# Designing a minibinder against the copper-sensing repressor CsoR

Target, CsoR from Bacillota: MSDTDINTEESNESCPHCSGKHKARDAKEKRDLMNRLKRIEGQVRGVEGMLENDVYCTDILMQVSAITSALNSFNKVLLANHMRSCVADNIREGNDEIIDELVVTLQKLMK

Starting binder, 77 residues: ESEEEEIEEIFARMARILLARNPGMSPEEREDTREFFELNAEWFFLEDGDDEEGRRLRRRWRRRMRRIRRILRRRRQ

Modelled complex:
């Protein structure tokens, strides 16, 4: 962690969104997230092809279900990265408002 | 060590912070707070599926979420 542009002053990373303390980790995690999105993009294109070829409805629905699961997994990875960095840091600093924000986020993700 | 243990510890820490900073909670509210964060940790590692286990978890989670939102709103007022 040698990045100074992220975690320095509270003013800019702004409440409650931090931080670059884990820049090297962020790059690896960003790459994983991008790969997941590229895979999902391919799955959506697959559904387009199924429609073009008049594939049975239930087979299409099964594929869409798989896409939904992949997106949910992406959301969990993204949130886990946020928890290990921004949330953890704010908790250590006594900035408890991050907990309220996380609860709202969880409410929106959990369906 | 695993990612699961790391996420569980973060949720447990959040629960402890809320309990310590809200001493006026009833015993029921304290238990709901602990259970809520335990359920969130379980959710992280639940496979997406339509099985009974997943449905049961989501029902328990929704009940606790409503209570936690109420507690957090009171805290701000």
């Amino acid at each position: 962690m040698s990045d100074t542009d992220i975690n320095t002053e509270e003013s800019n990373e702004s409440c409650p969104h931090c931080s670059g303390k884990h820049k090297a980790r962020d790059a690896k995690e960003k790459r994983d997230l991008m790969n997941r999105l590229k895979r999902i993009e391919g799955q959506v294109r697959g559904v387009e092809g199924m429609l073009e070829n008049d594939v049975y409805c239930t087979d299409i629905l099964m594929q869409v279900s798989a896409i939904t699961s992949a997106l949910n997994s992406f959301n969990k990875v993204l949130l886990a990265n946020h928890m290990r960095s921004c949330v953890a840091d704010n908790i250590r600093e006594g900035n408890d408002e991050i907990i309220d924000e996380l609860v709202v986020t969880l409410q929106k993700l959990m369906k | 060590e695993s990612e699961e243990e790391e996420i569980e510890e973060i949720f447990a820490r959040m629960a402890r912070i809320l309990l310590a900073r809200n001493p006026g909670m009833s015993p029921e509210e304290r238990e709901d707070t602990r259970e809520f964060f335990e359920l969130n940790a379980e959710w992280f590692f639940l496979e997406d599926g339509d099985d009974e286990e997943g449905r049961r978890l989501r029902r328990r989670w929704r009940r606790r979420m409503r209570r936690i939102r109420r507690i957090l709103r009171r805290r701000r007022q």

The site was a largely helical surface of CsoR. Its hydrophobic residues included L79, A80, M83, I91, I99, V103, L106 and M110, with K76, R84, D96 and D100 supplying charge. The binder's first helix ran from target A80 toward D96, its second helix and the following loop reached target K76, and its third lay along target D100 to M110.

None of these binders was made or assayed, so every structure and binding effect here is a prediction.

## Helix 1 and the surface around target M83

Design 1 combined M14A, F44M and L46M. In the starting binder, M14 lay against target I91, I99 and L102, F44 covered target K76, L79, A80 and M83, and L46 made a backbone hydrogen bond to target K76. The trio was predicted to be beneficial and became the running best. A14 touched only I99, M44 kept all its partners but K76, and M46 preserved the hydrogen bond. Binder I7 also reached target M83, and binder R21 gained a salt bridge to target D100. Less bulk may have let the helices settle closer, though no single change could be credited.

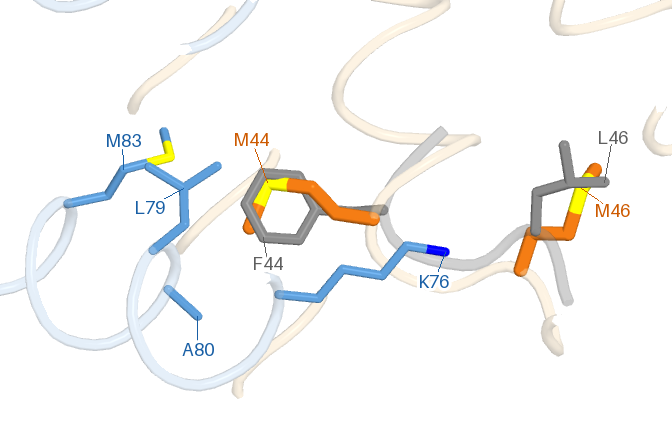
F44M and L46M beside target K76, L79, A80 and M83, with old side chains in gray, new ones in orange and target residues in blue. In every panel, a dashed line is a polar contact in that particular model; a bond that most other predictions lack is treated as absent in the text.

Design 2 tried E3D and A14F, where E3 formed a salt bridge with target R84 and A14 touched target I99. The predicted effect was strongly deleterious. The shorter D3 lost the bridge. F14 reached target V87, I91 and L102, but binder I7 came off M83 and binder I17 off D96 and I99, suggesting that the ring propped the helix away from the surface.

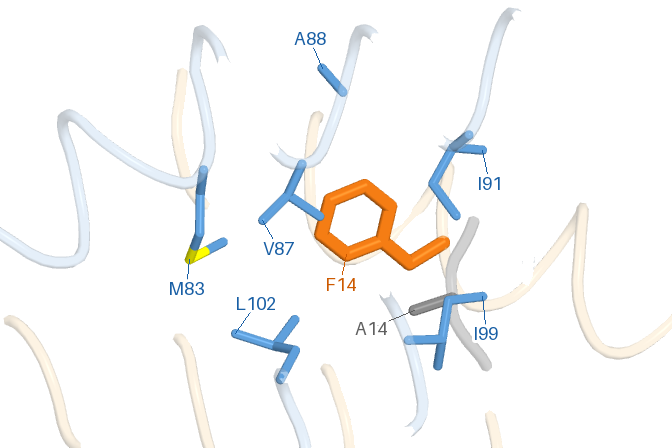
A14F among target V87, I91, I99 and L102.

In design 3, the changes were I7Q, I17V and M65V. I7 had rested on target A80, M83 and R84, I17 on target I91, D96 and I99, and M65 on target L106 and Q107. Together they were predicted to be deleterious. Q7 hydrogen-bonded to the A80 backbone but left M83 and R84, while V17 kept only D96 and V65 only Q107. One polar bond probably could not repay so much lost hydrophobic contact.

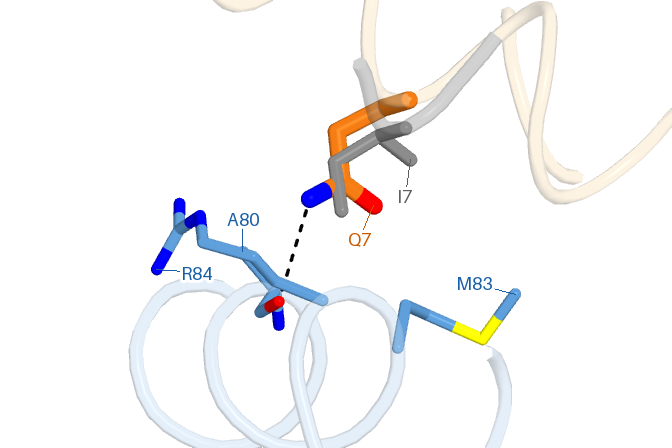
I7Q next to target A80, M83 and R84.

Design 4 paired A14R with I17M, replacing residues that met target I99 and, in the case of I17, also I91 and D96. This was predicted to be highly deleterious, and the binder shifted on the target. R14 now lay against M83 and A88, M17 lay against A88 and R92, and binder I7 lost A80 and M83. A long, charged side chain at position 14 plausibly could not fit the original arrangement.

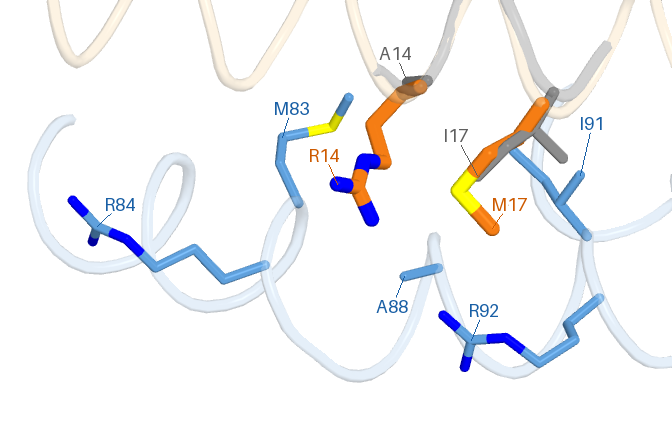
I17M and A14R near target M83, A88, I91 and R92, with the old binder laid onto the new pose.

E6D and I7L made up design 5. E6 had leaned on target R84, and I7 on target A80, M83 and R84. The prediction was deleterious. D6 had no lasting contact, L7 kept only A80 and M83, and binder M44 slipped off M83. Both substitutions were chemically conservative, but the reach and branching of these side chains seemed to matter around R84.

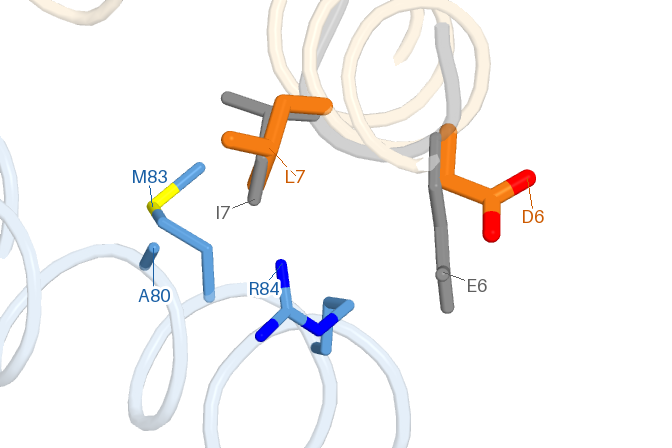
I7L and E6D beside target A80, M83 and R84.

Design 6 introduced I7Y, L18M and W61V. I7 had the same three partners, L18 touched target I99, and W61 covered target L106 and M110. A large deleterious effect was predicted. Y7 hydrogen-bonded to R84 but lost M83, M18 only grazed I99, and V61 no longer reached L106. Hydrophobic packing thinned in three places, any of which could have been responsible.

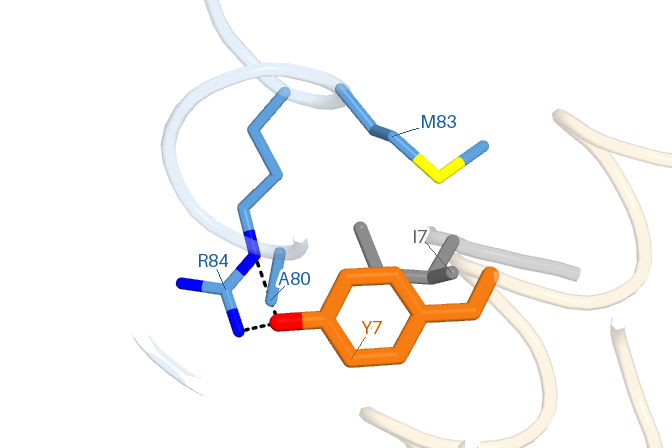
I7Y with target A80, M83 and R84.

## Target K76 to I99 and the flanking helices

Design 7 carried M44Q and R69S. M44 had sat on target L79, A80 and M83, and binder R69 had hydrogen-bonded to target Q107. The pair was predicted to be about neutral, so the running best stood. Q44 traded its hydrophobic partners for contact with target K76 and a hydrogen bond to its backbone, while the new serine touched Q107 without bonding. Position 44 apparently had a polar alternative within reach.

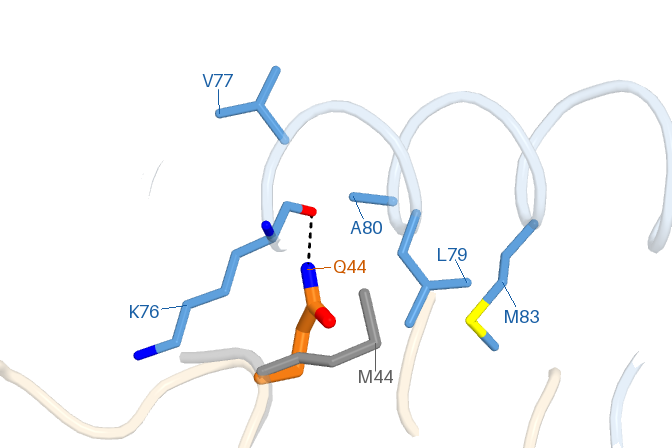
M44Q near target K76, L79, A80 and M83.

Design 8 made the changes I10E and M44E. I10 had packed against target M83 and R84, and M44 against target L79, A80 and M83. The result was predicted to be severely deleterious, with no reliable binding arrangement. Burying carboxylates beside M83 would mean stripping away their water, a cost that nearby positive charges presumably could not offset.

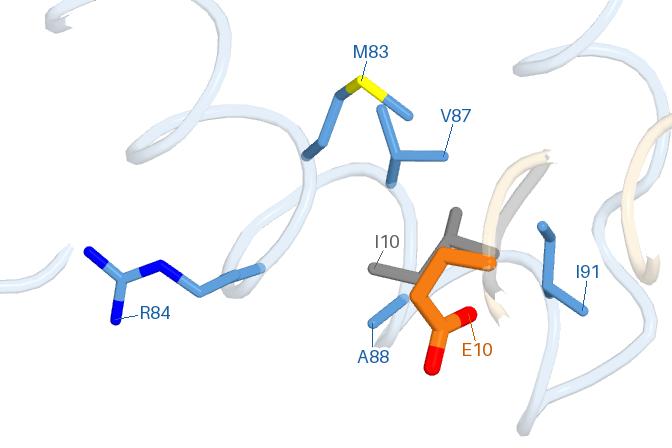
I10E near target M83, R84 and A88, with the variant laid onto the earlier design's pose.

Design 9 joined I17V to L72M. I17 had contacted target I91, D96 and I99, and L72 target V103. These changes were predicted to be beneficial and were carried forward in a new running best. V17 retained D96 and I99, while M72 spanned both V103 and target D100. Methionine's reach may have helped, but neither change was isolated. I17V had also appeared in design 3, which showed how much a change's fate could depend on its companions.

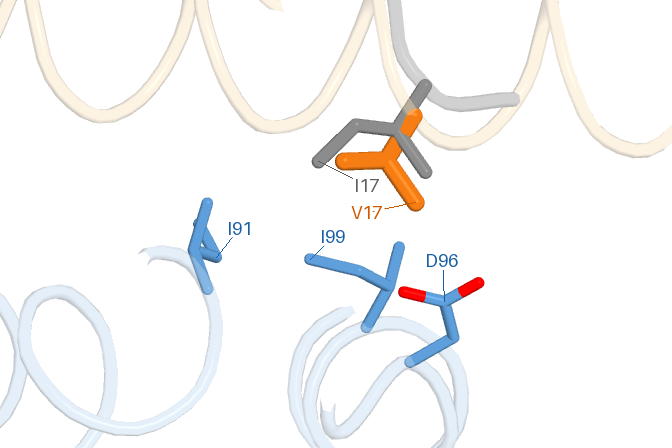
I17V beside target I91, D96 and I99.

From there, design 10 tried V17A and N40R, with V17 on target D96 and I99 and N40 on target L106. The combination was predicted to be strongly deleterious. A17 scarcely met either partner. R40 added target L109 and M110 and a hydrogen bond to the L106 backbone, but placed a charge on a hydrophobic patch. Either that mismatch or the gap at position 17 could have outweighed the additions.

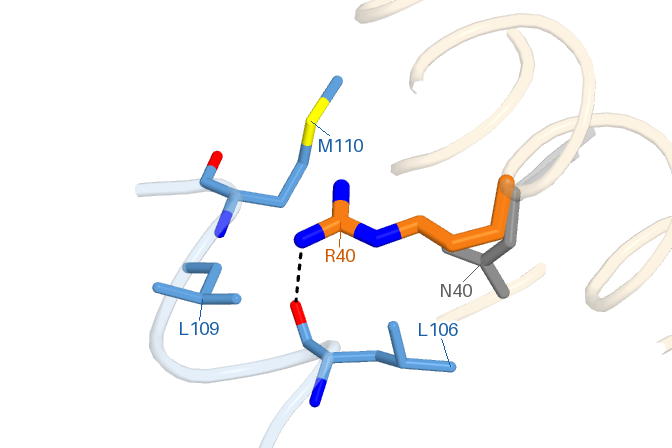
N40R against target L106, L109 and M110.

Design 11 combined I7S and A14R. By then I7 rested on target A80 and M83, and A14 only brushed target I91 and I99. The predicted outcome was severely deleterious, and the binder could not be placed with confidence. Serine probably left too little to cover M83, while arginine again put bulk and charge where space seemed scarce.

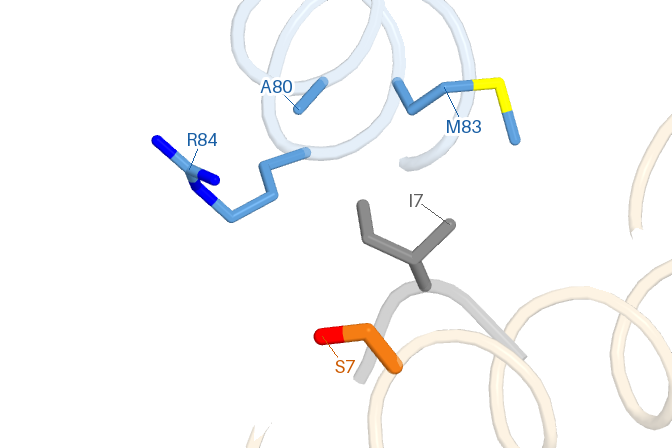
I7S near target A80, M83 and R84, with the variant laid onto the earlier design's pose.

Design 12 brought in I10Y and R13Y. I10 had nestled against target M83, R84 and A88, while R13 touched target I91 and lay close to the like charge of target R92. Despite removing that possible repulsion, the design was predicted to be highly deleterious. Y13 kept I91, but Y10 lost A88. The rings may have been too large, although the modest contact changes did not explain the size of the drop.

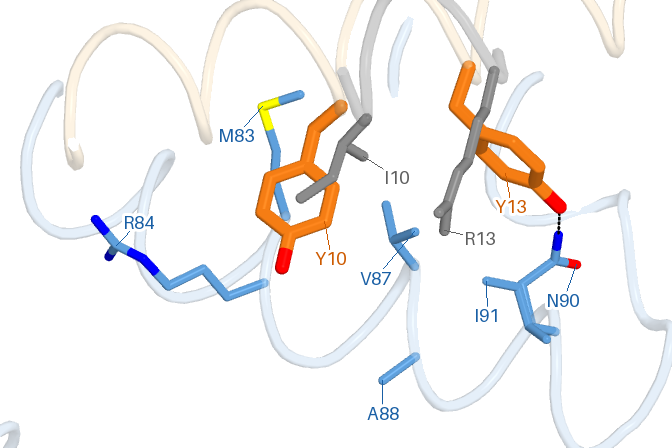
I10Y and R13Y near target M83, R84, A88 and I91.

I7L returned in design 13, alongside M65I. I7 had touched target A80 and M83, and M65 had stretched across target V103, L106 and Q107. This pair was predicted to be deleterious. L7 kept both partners, whereas I65 held only Q107. As with valine in design 3, a shorter, branched residue at 65 seemed unable to match methionine's reach, though leucine could also have contributed.

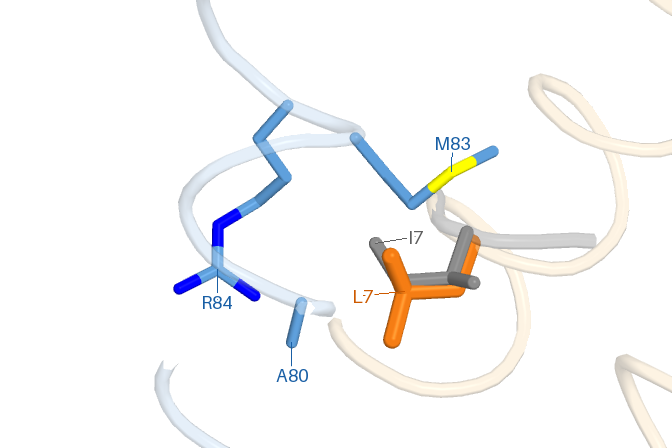
I7L beside target A80, M83 and R84.

Design 14 tested V17L and R58Q, where V17 met target D96 and I99 and R58 skimmed target M110. A deleterious effect was predicted. L17 kept I99 and exchanged D96 for target I91 and G94, while Q58 remained marginal. Leucine perhaps fitted less neatly than valine, but the contacts offered no clear explanation.

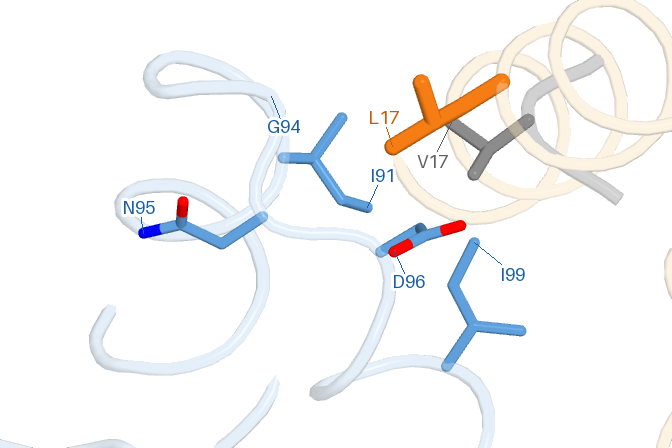
V17L among target I91, G94, D96 and I99.

## The patch around target L106 and its neighbors

Design 15 combined I10D, W43E and M65H. I10 had contacted target M83, R84 and A88, and M65 target V103, L106 and Q107. W43 had lain on target K76, L109 and M110, with a backbone hydrogen bond to K76. The set was predicted to be severely deleterious, leaving no dependable model of the complex. Making a hydrophobic contact polar on each of the three helices likely removed too much of the interface core.

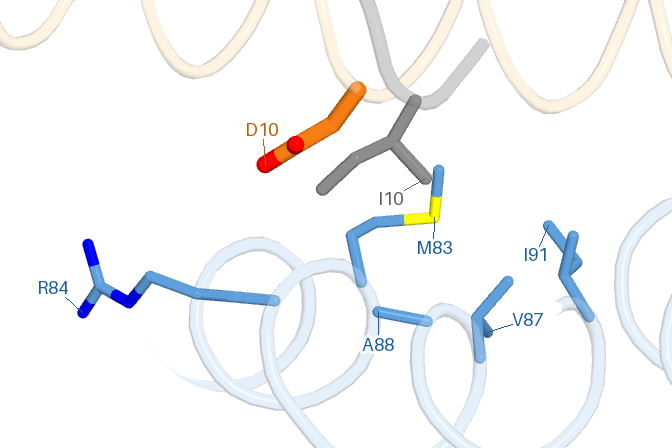
I10D near target M83, R84 and A88.

In design 16, N40W and D48Q replaced a residue touching target L106 and one hydrogen-bonded to target S69. The changes were predicted to be deleterious. W40 spread over L106, L109 and M110, but binder W43 lost L109, and Q48 found no stable partner. The new tryptophan may simply have competed with the existing one while the loop lost a polar attachment.

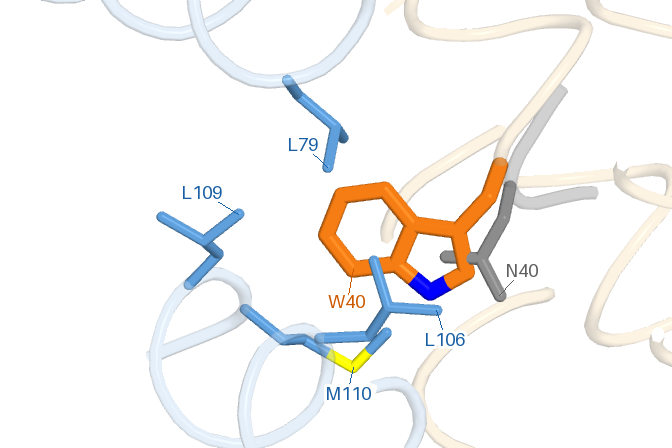
N40W with target L106, L109 and M110.

Design 17 paired F11M with N40S. F11 had bridged target M83 and L106, and N40 also touched L106. The pair was predicted to be beneficial and became the running best. Both new residues kept those partners, while binder F37 gained target V103 and binder M44 regained M83. Slimmer side chains may have let their neighbors pack closer, though the two effects were not separated.

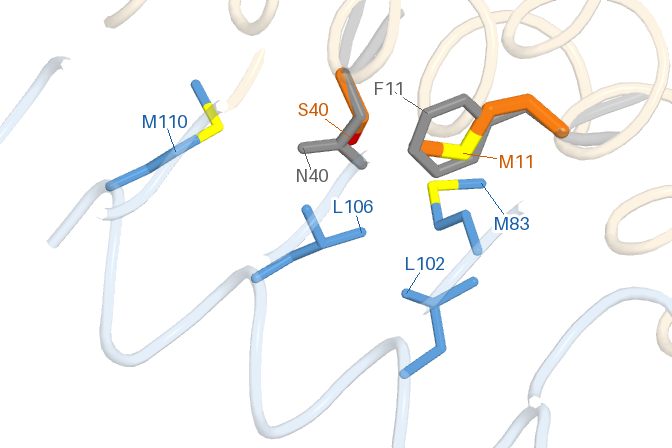
F11M and N40S near target M83, L102, L106 and M110.

## What the predictions favored on CsoR

Design 17 was the best overall, carrying F11M, M14A, I17V, N40S, F44M, L46M and L72M. Its modelled interface was confident, and it was predicted to bind far better than the starting binder.

Its sequence: ESEEEEIEEIMARAARVLLARNPGMSPEEREDTREFFELSAEWMFMEDGDDEEGRRLRRRWRRRMRRIRRIMRRRRQ

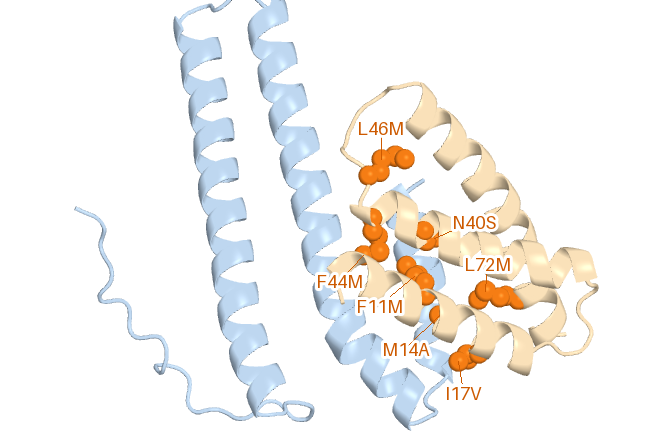
The whole final complex, with the target in pale blue, the binder in pale orange and side chains that differ from the start as orange spheres.

Because changes always came in groups, preferences at single positions remained inferences. The predictions favored moderately sized hydrophobic residues around target M83: isoleucine at binder positions 7 and 10, and methionine at 11 and 44, although glutamine appeared tolerable at 44. They favored small residues at 14 and 40, and valine at 17 against target I99. Across target V103 to M110, they favored keeping the broad rings of binder W43 and W61 and the long reach of M65 and M72.

Polar contacts framed this core in the best model, with binder E3 meeting target R84, binder R21 and R75 meeting target D100, and binder D48 meeting target S69 and N72. The predictions argued against acidic residues in the hydrophobic core, large side chains at 10, 14 or 40, and trimming 17 to alanine. Extra contacts from one bulky residue often came with losses among its neighbors, so the fit of the whole helix appeared to matter more than the reach of any one side chain.